# Fitting a minibinder to a folate pathway enzyme, swap by swap

The target is 2-amino-4-hydroxy-6-hydroxymethyldihydropteridine pyrophosphokinase from Alistipes indistinctus.

Target sequence: MARVILLTGGNLGDVRATLAGARLKLAERVGAETAASSLWESPPWGFEAPEQFLNQVLIFETALEPEHVLDICQQIEREAGRIRPRAADGIATGTGCQAGAGCNKTAGADHEAMGRQYGSRTLDIDILFYDDRVIDTPRLTVPHPLMQQRGFVLRPLCEVLPGFMHPVLHKSVRQLLDELSE

Starting minibinder, 69 residues: NPDEIPLDDEAEEILAFMLDFGRRLGLSPELVERLVRRDYRILKRRGAYKPQSFHMGRFEVLQRAARRQ

Folding the sequences together gives this model.
């Protein structure tokens, strides 16, 4: 059994429901959840982003190899991307139904919008650590690159594993977070 | 820079947004572009690029750059 540490994040639609769903799928497919951070909201960027950006760190015990965990994460991301196309707004209904054809054009418009821009942004799942291993393949880099520069990673991680030593940087999560704030 | 990986369409949109955000923070467009393209290259080359976390990371990097001015 190995300890895998994941970061979930989202900013579109019902983000809390999306992250809760991903958490349950990860527990079902990756292994037993052993810890979870709170949901952390990124600081408001004020004038530009009406939706919240939320992140959560999740920790699992797994018998799966790192690339198998990656495959599962990618599958869960794809599943979340098909849930809320933007074109499901009532505006498409108003424009598509005035010819008296009913809702058939509206259904077609919703279908056409499902694969567009917003599906690819619904959910991110990043692998932060897999035990203390250092992995560097074309598909997978562990520990996650640039995590030491990301408050949205370090804050939830510090909530649940403040003393964990980064196997490459040789600093604790708490030390990394303190250095980021300087 | 000959080693620079071209931004995909979504990352180009993120760069355009970050240029406007950085301008409001008092950052030069040259600095903003350098910071965005640097991290894009690192993440893409190492199989770690995700658009939402990239977007969030750019906000944080630019805010830190602005505080240091």
């Amino acid at each position: 059994m190995a300890r895998v540490i994941l970061l979930t994040g989202g900013n579109l639609g019902d983000v809390r429901a999306t992250l809760a769903g991903a958490r349950l799928k990860l527990a079902e497919r990756v292994g037993a959840e052993t810890a979870a951070s709170s949901l952390w909201e990124s600081p408001p960027w004020g004038f530009e982003a009406p939706e919240q950006f939320l992140n959560q760190v999740l920790i699992f015990e797994t018998a799966l190899e790192p690339e198998h965990v990656l495959d599962i994460c990618q599958q869960i991301e794809r599943e979340a991307g098909r849930i809320r196309p933007r074109a499901a707004d009532g505006i498409a209904t108003g424009t598509g139904c005035q010819a008296g054809a009913g809702c058939n054009k509206t259904a077609g418009a919703d279908h056409e919008a499902m694969g567009r821009q917003y599906g690819s942004r619904t959910l991110d799942i990043d692998i932060l650590f897999y035990d203390d291993r250092v992995i560097d393949t074309p598909r997978l880099t562990v520990p996650h690159p640039l995590m030491q520069q990301r408050g949205f990673v370090l804050r939830p991680l510090c909530e649940v594993l403040p003393g964990f030593m980064h196997p490459v940087l040789h600093k604790s999560v708490r030390q990394l977070l303190d250095e980021l704030s300087e | 820079n000959p080693d620079e990986i071209p931004l995909d369409d979504e990352a180009e949109e993120i760069l355009a947004f970050m240029l406007d955000f950085g301008r409001r923070l008092g950052l030069s467009p040259e600095l903003v572009e350098r910071l965005v393209r640097r991290d894009y290259r690192i993440l893409k080359r190492r199989g770690a690029y995700k658009p939402q976390s990239f977007h969030m990371g750019r906000f944080e990097v630019l805010q830190r750059a602005a505080r240091r001015q």

Every structure here is modeled, and every verdict on binding is predicted from that model's interface, not measured.

The binder starts with three helices touching the target. Helix 1 rests F21 on target F47 and forms salt bridges with target E48 and R121. Helix 2 gathers D39, I42 and L43 around target L146, and in the following loop K50 pairs with target E77. Helix 3 sets M56 and F59 against an aromatic patch made of target W45, F53 and F152, while binder E60 and R64 hydrogen-bond to the target's backbone.

Each round applies swaps chosen by a script to the current lead, the best design so far, and is judged against it.

## Round 1: R46→H

R46→H is favored by the calculation. In helix 2, arginine lies against target T141 and P145, with a backbone hydrogen bond to T141. Histidine keeps all this and adds another hydrogen bond to T141, perhaps because its compact ring places a polar atom within easy reach. The swap joins the current lead.

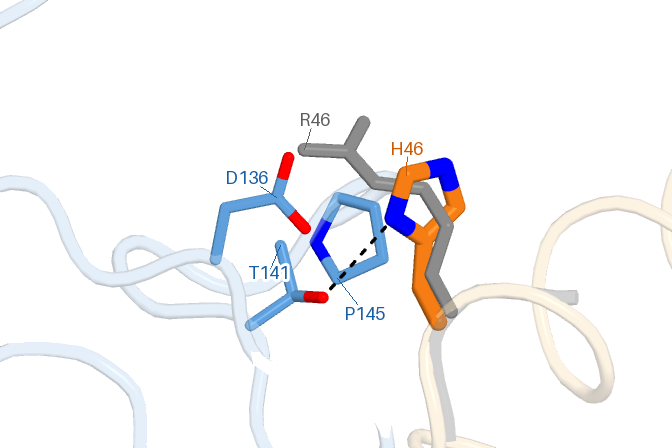
R46→H beside target T141 and P145, with the old side chain gray, the new one orange and target residues blue. In every panel, a dashed line is a polar contact in that particular model; the text follows the consensus of the predictions, so the two can differ.

## Round 2: F21→M + D39→I

F21→M + D39→I is predicted to be very damaging and is dropped. In helix 1, F21 leans on target W45 in the current lead, whereas methionine finds no steady partner. In helix 2, isoleucine touches target L146 as aspartate does. Binder E60 also loses hold of target F152. The missing aromatic contact may matter, but either swap could be responsible.

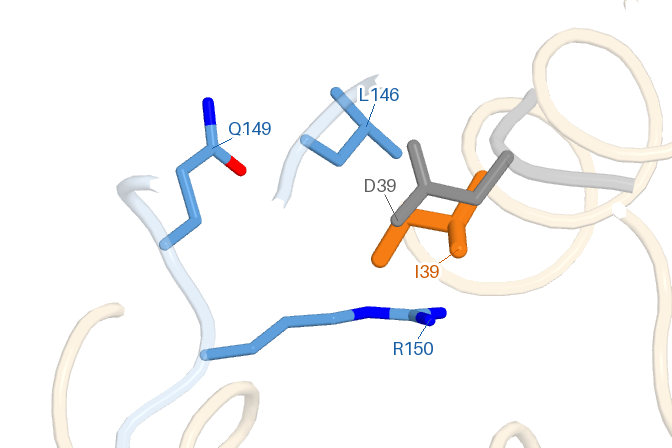
D39→I near target L146, Q149 and R150.

## Round 3: I14→M + K50→S

The calculation strongly disfavors I14→M + K50→S, and the variant cannot be placed reliably on the target. I14, in helix 1, has no steady target contact at this stage. The loop's K50, however, pairs with target E77 and hydrogen-bonds to the backbone of target I125. Short, uncharged serine is therefore the likelier culprit, though it isn't tested alone.

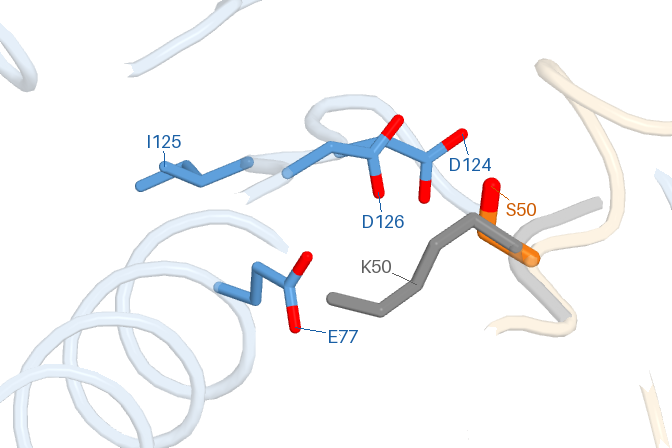
K50→S with target E77, D124, I125 and D126.

## Round 4: M56→Q + F59→R

M56→Q + F59→R, both in helix 3, is predicted to be advantageous. Glutamine keeps methionine's packing against target F53 and F152 while adding hydrogen bonds to target S42 and N55. Arginine, like phenylalanine, lies on target W45 and F53, and adds a salt bridge to target E51. This patch seems to suit side chains that pack along their length and end in a polar group. Both swaps carry forward and share the credit.

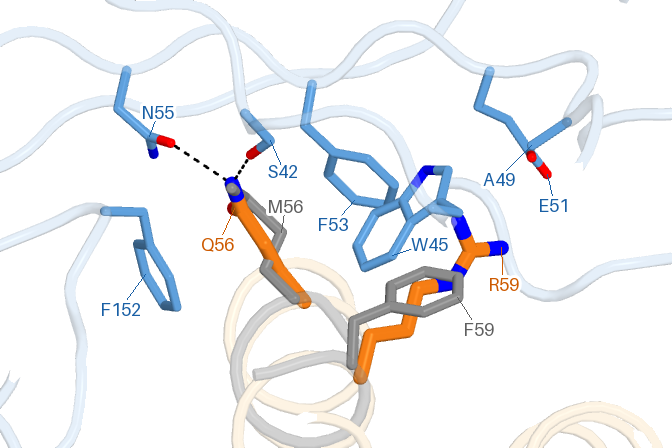
M56→Q + F59→R among target S42, W45, E51, F53, N55 and F152.

## Round 5: A48→D + P51→N

A48→D + P51→N is heavily disfavored by the calculation, leaving no trustworthy arrangement. In the current lead, the loop's A48 touches target P145, and P51 opens helix 3 against target R121. Aspartate may put a charge against a nonpolar ring, or losing proline may loosen the start of the helix.

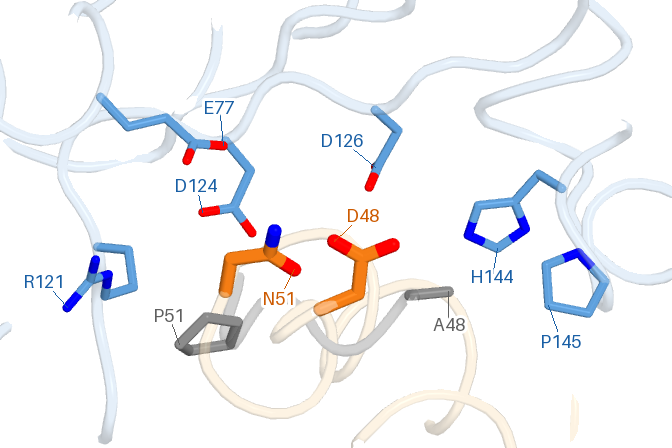
A48→D + P51→N laid onto the earlier pose, near target R121, H144 and P145.

## Round 6: E10→D + G47→A

The calculation favors E10→D + G47→A. In helix 1, E10 has no steady partner by now, while the shorter aspartate rests on target Y118. In the loop, glycine only grazes target P138 and R139, but alanine's methyl group settles against R139. Binder P51 also gains target Y118 and binder K50 pairs with target D126, although binder F21 leaves target W45. Either swap could drive the gain, and both are kept.

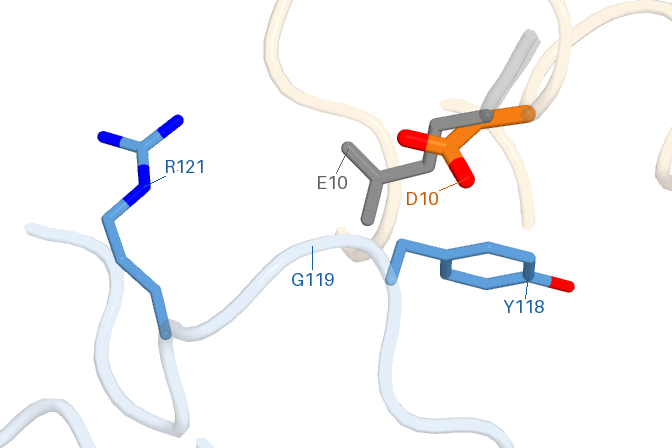
E10→D beside target Y118, G119 and R121.

## Round 7: L43→I

L43→I is predicted to be highly damaging. Both side chains reach target L146 from helix 2. Elsewhere, binder P51 loses target Y118 while other contacts appear, so the contacts don't readily explain the drop. Isoleucine branches closer to the backbone and may fit this helix less well.

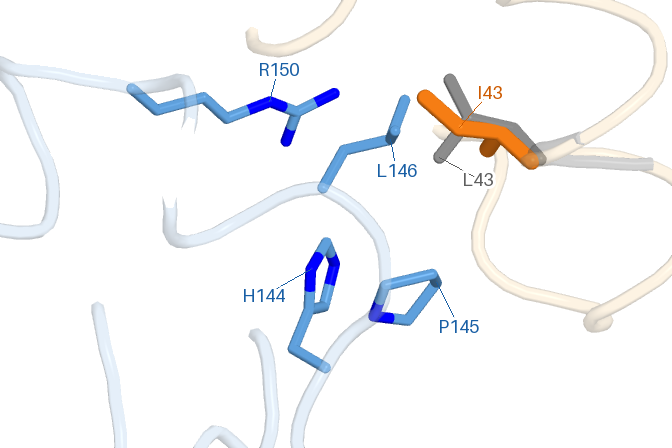
L43→I near target P145, L146 and R150.

## Round 8: K50→L

K50→L alone is strongly disfavored by the calculation, and no dependable binding position emerges. The loop lysine forms salt bridges with target E77 and D126 and a hydrogen bond to the backbone of target I125. Leucine's side chain can do none of this, suggesting that this acidic site needs a positive partner.

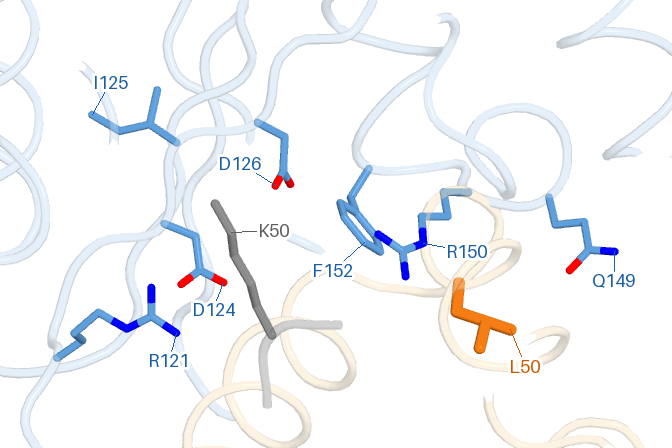
K50→L overlaid on the earlier pose, with target D124, I125 and D126.

## Round 9: L43→V + G57→M

L43→V + G57→M is predicted to be severely damaging, with no convincing placement. Valine shortens the helix 2 side chain that meets target L146 and branches early, like isoleucine. Methionine adds bulk in helix 3, where glycine just brushes target F152. Poorer packing and crowding are both plausible causes.

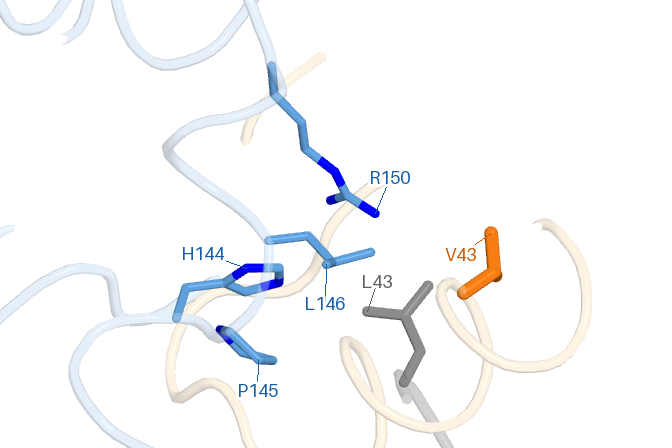
L43→V laid onto the earlier pose, near target P145 and L146.

## Round 10: L43→M + Q56→M

L43→M + Q56→M is disfavored by the calculation. Binder M43 keeps leucine's contact with target L146 and extends to target P145 and R150. Binder M56 still meets target F53 and F152 but gives up glutamine's hydrogen bonds to target S42 and N55. That fits a preference for a polar tip at 56, without proving it.

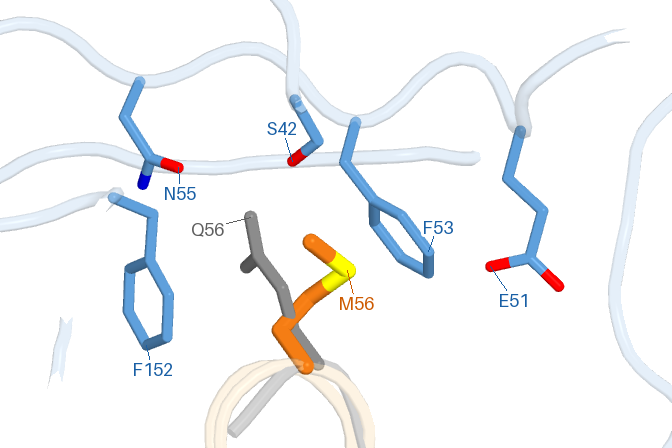
Q56→M among target S42, F53, N55 and F152.

## Round 11: D10→E + H46→R

D10→E + H46→R, which restores two starting residues, is predicted to be damaging. Glutamate trades packing on target Y118 for a salt bridge to target R121, and arginine lacks histidine's extra hydrogen bond to target T141. Binder P51 and H55 also lose interactions with Y118. The new salt bridge apparently doesn't cover the losses.

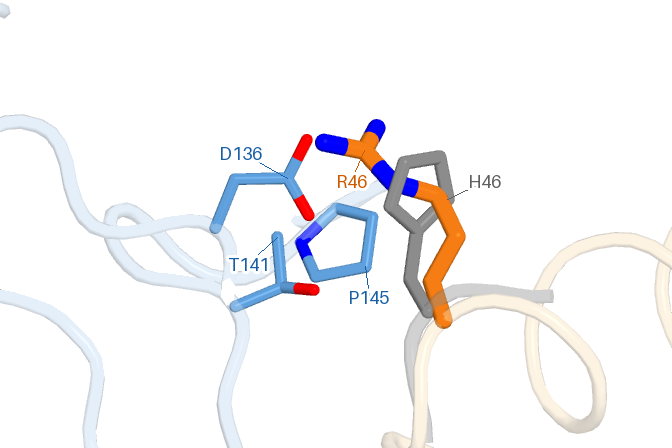
H46→R beside target D136, T141 and P145.

## Round 12: I14→V

The calculation sharply disfavors I14→V. Isoleucine now reaches from helix 1 to target Y118, and valine, one carbon smaller, makes no lasting contact. Binder D10 and P51 lose Y118 too, and binder L25 leaves target F47. A small trim seems to unsettle a whole cluster.

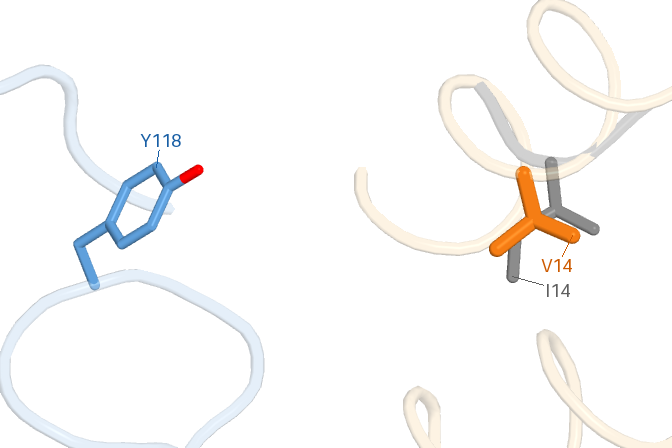
I14→V next to target Y118.

## Round 13: P51→W + S53→V

P51→W + S53→V is predicted to be very damaging, and the binder's position becomes uncertain. Early in helix 3, P51 normally rests on target Y118, while S53 touches target F152 and makes a backbone hydrogen bond to target D124. There may be too little room for one or both larger replacements.

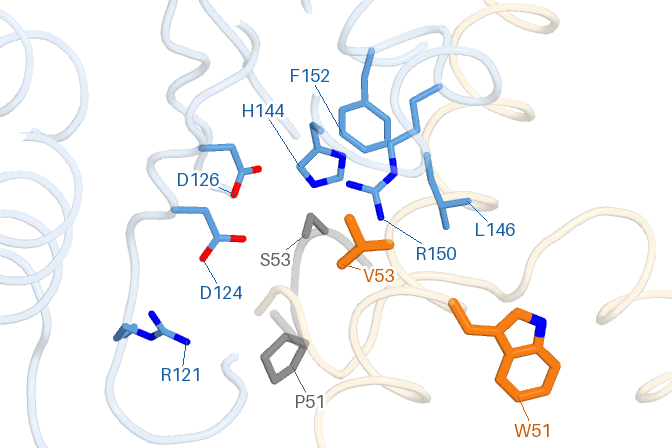
P51→W + S53→V overlaid on the earlier pose, near target R121, D124 and F152.

## Round 14: I42→V + R64→F

I42→V + R64→F is strongly disfavored by the calculation. Valine preserves the helix 2 contact with target L146. In helix 3, arginine hydrogen-bonds to the backbone of target Q149 and lies against target L180, whereas phenylalanine only skims L180 and E182. That points toward position 64, though binder D10 and P51 also slip off target Y118.

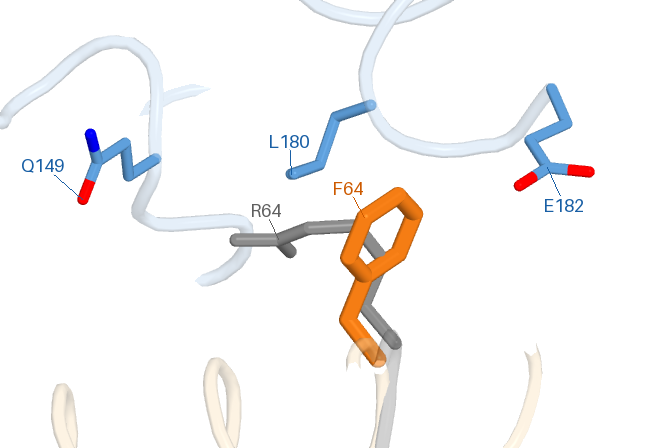
R64→F with target Q149, L180 and E182.

## Round 15: I14→Q + K50→E

I14→Q + K50→E is predicted to be deeply damaging, yielding no credible complex. Glutamine puts a polar group where isoleucine meets the ring of target Y118. Glutamate reverses the charge facing target E77 and D126, probably turning attraction into repulsion. Both positions are sensitive when changed alone, so both may contribute.

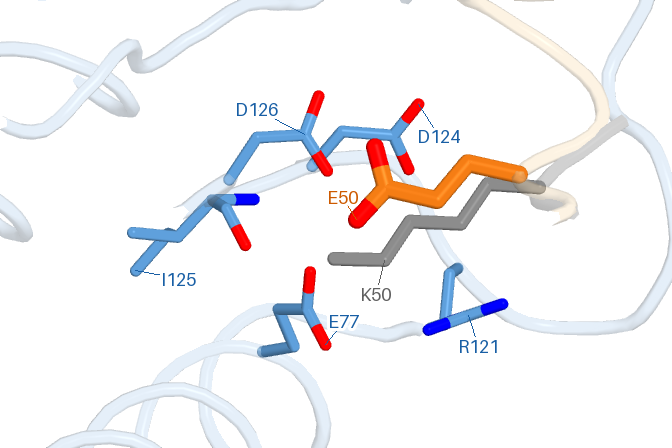
K50→E laid onto the earlier pose, with target E77, D124 and D126.

## Round 16: R59→P + R64→M

The calculation heavily disfavors R59→P + R64→M and finds no reliable fit. In the current lead, R59 lies on target W45 and pairs with target E48, while R64 bonds to the backbone of target Q149. Neither new side chain offers those polar interactions, and proline may also kink helix 3.

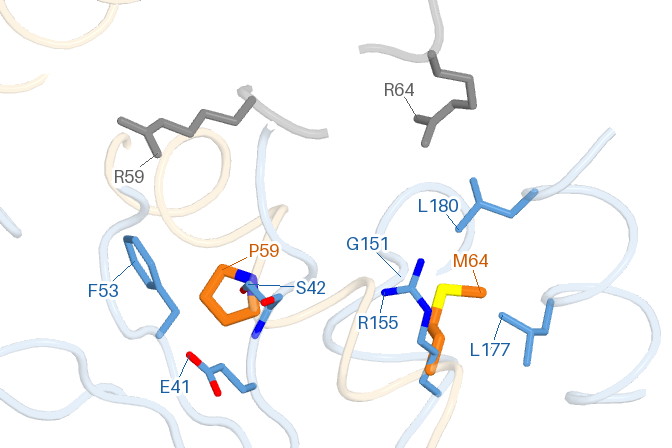
R59→P + R64→M overlaid on the earlier pose, near target F53, R155 and L180.

## Round 17: E60→M

E60→M is predicted to be highly damaging. From helix 3, glutamate hydrogen-bonds to the backbone of target G151 and F152. Methionine touches both, plus target R150, but loses those bonds, and binder R64 leaves target L180. Packing appears to be a poor substitute for satisfying the target's backbone.

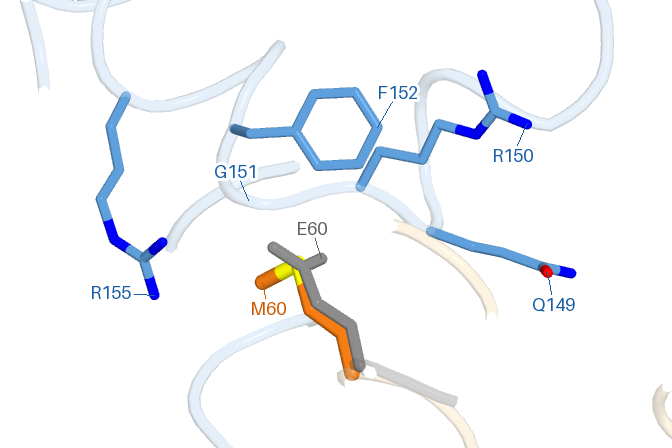
E60→M beside target R150, G151 and F152.

## Round 18: H55→E + R59→F

H55→E + R59→F, both in helix 3, is disfavored by the calculation. Glutamate gains a salt bridge to target R121 but loses histidine's packing and hydrogen bond with target Y118, which binder D10 and I14 also leave. Phenylalanine covers target W45 and F53 without arginine's salt bridge to target E48. Either loss could explain the result.

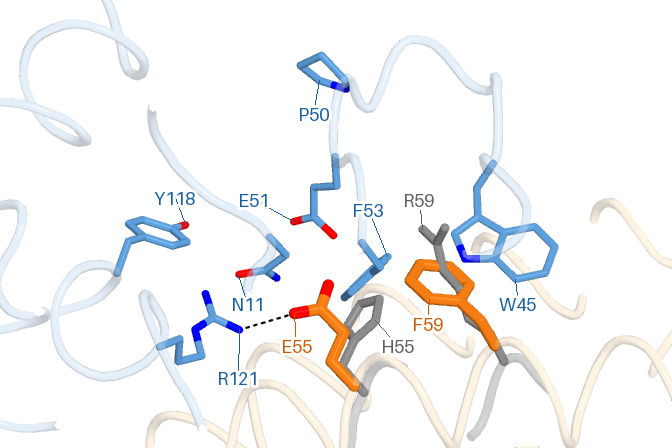
H55→E + R59→F among target W45, F53, Y118 and R121.

## What this target wants

The best design is the one from round 6, carrying E10→D + R46→H + G47→A + M56→Q + F59→R. The calculation strongly favors it over the start and places it on the target with confidence.

Final sequence: NPDEIPLDDDAEEILAFMLDFGRRLGLSPELVERLVRRDYRILKRHAAYKPQSFHQGRREVLQRAARRQ

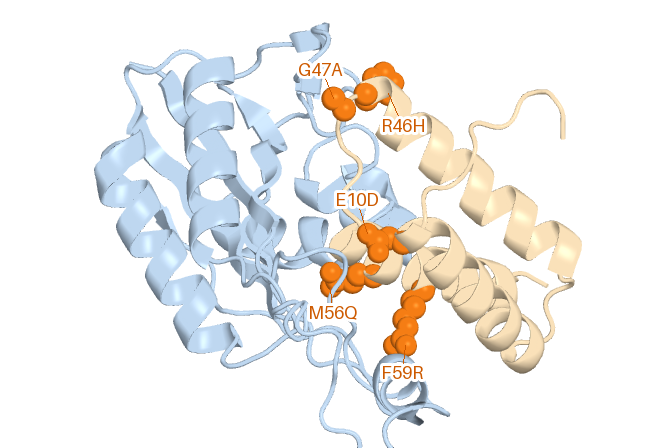
The final complex, with the target pale blue, the binder pale orange and the changed side chains as orange spheres.

The clearest lessons come from single swaps. The predictions favor lysine at binder position 50 for target E77 and D126, glutamate at 60 for the backbone of target G151 and F152, and histidine at 46 for target T141. They also favor specific nonpolar shapes: isoleucine at 14 against target Y118 and leucine at 43 against target L146.

Paired swaps give softer evidence for binder Q56 and R59, which combine packing with polar bonds at the aromatic patch, and for binder A47 against target R139 and binder R64 at target Q149. The same goes for binder D10, P51 and H55 around target Y118.

The predictions argue against removing the positive charge at 50, trading hydrogen bonds for nonpolar bulk, and probably crowding or kinking helix 3. Even conservative swaps deserve caution at 14 and 43, where removing or moving one carbon carries a large predicted cost.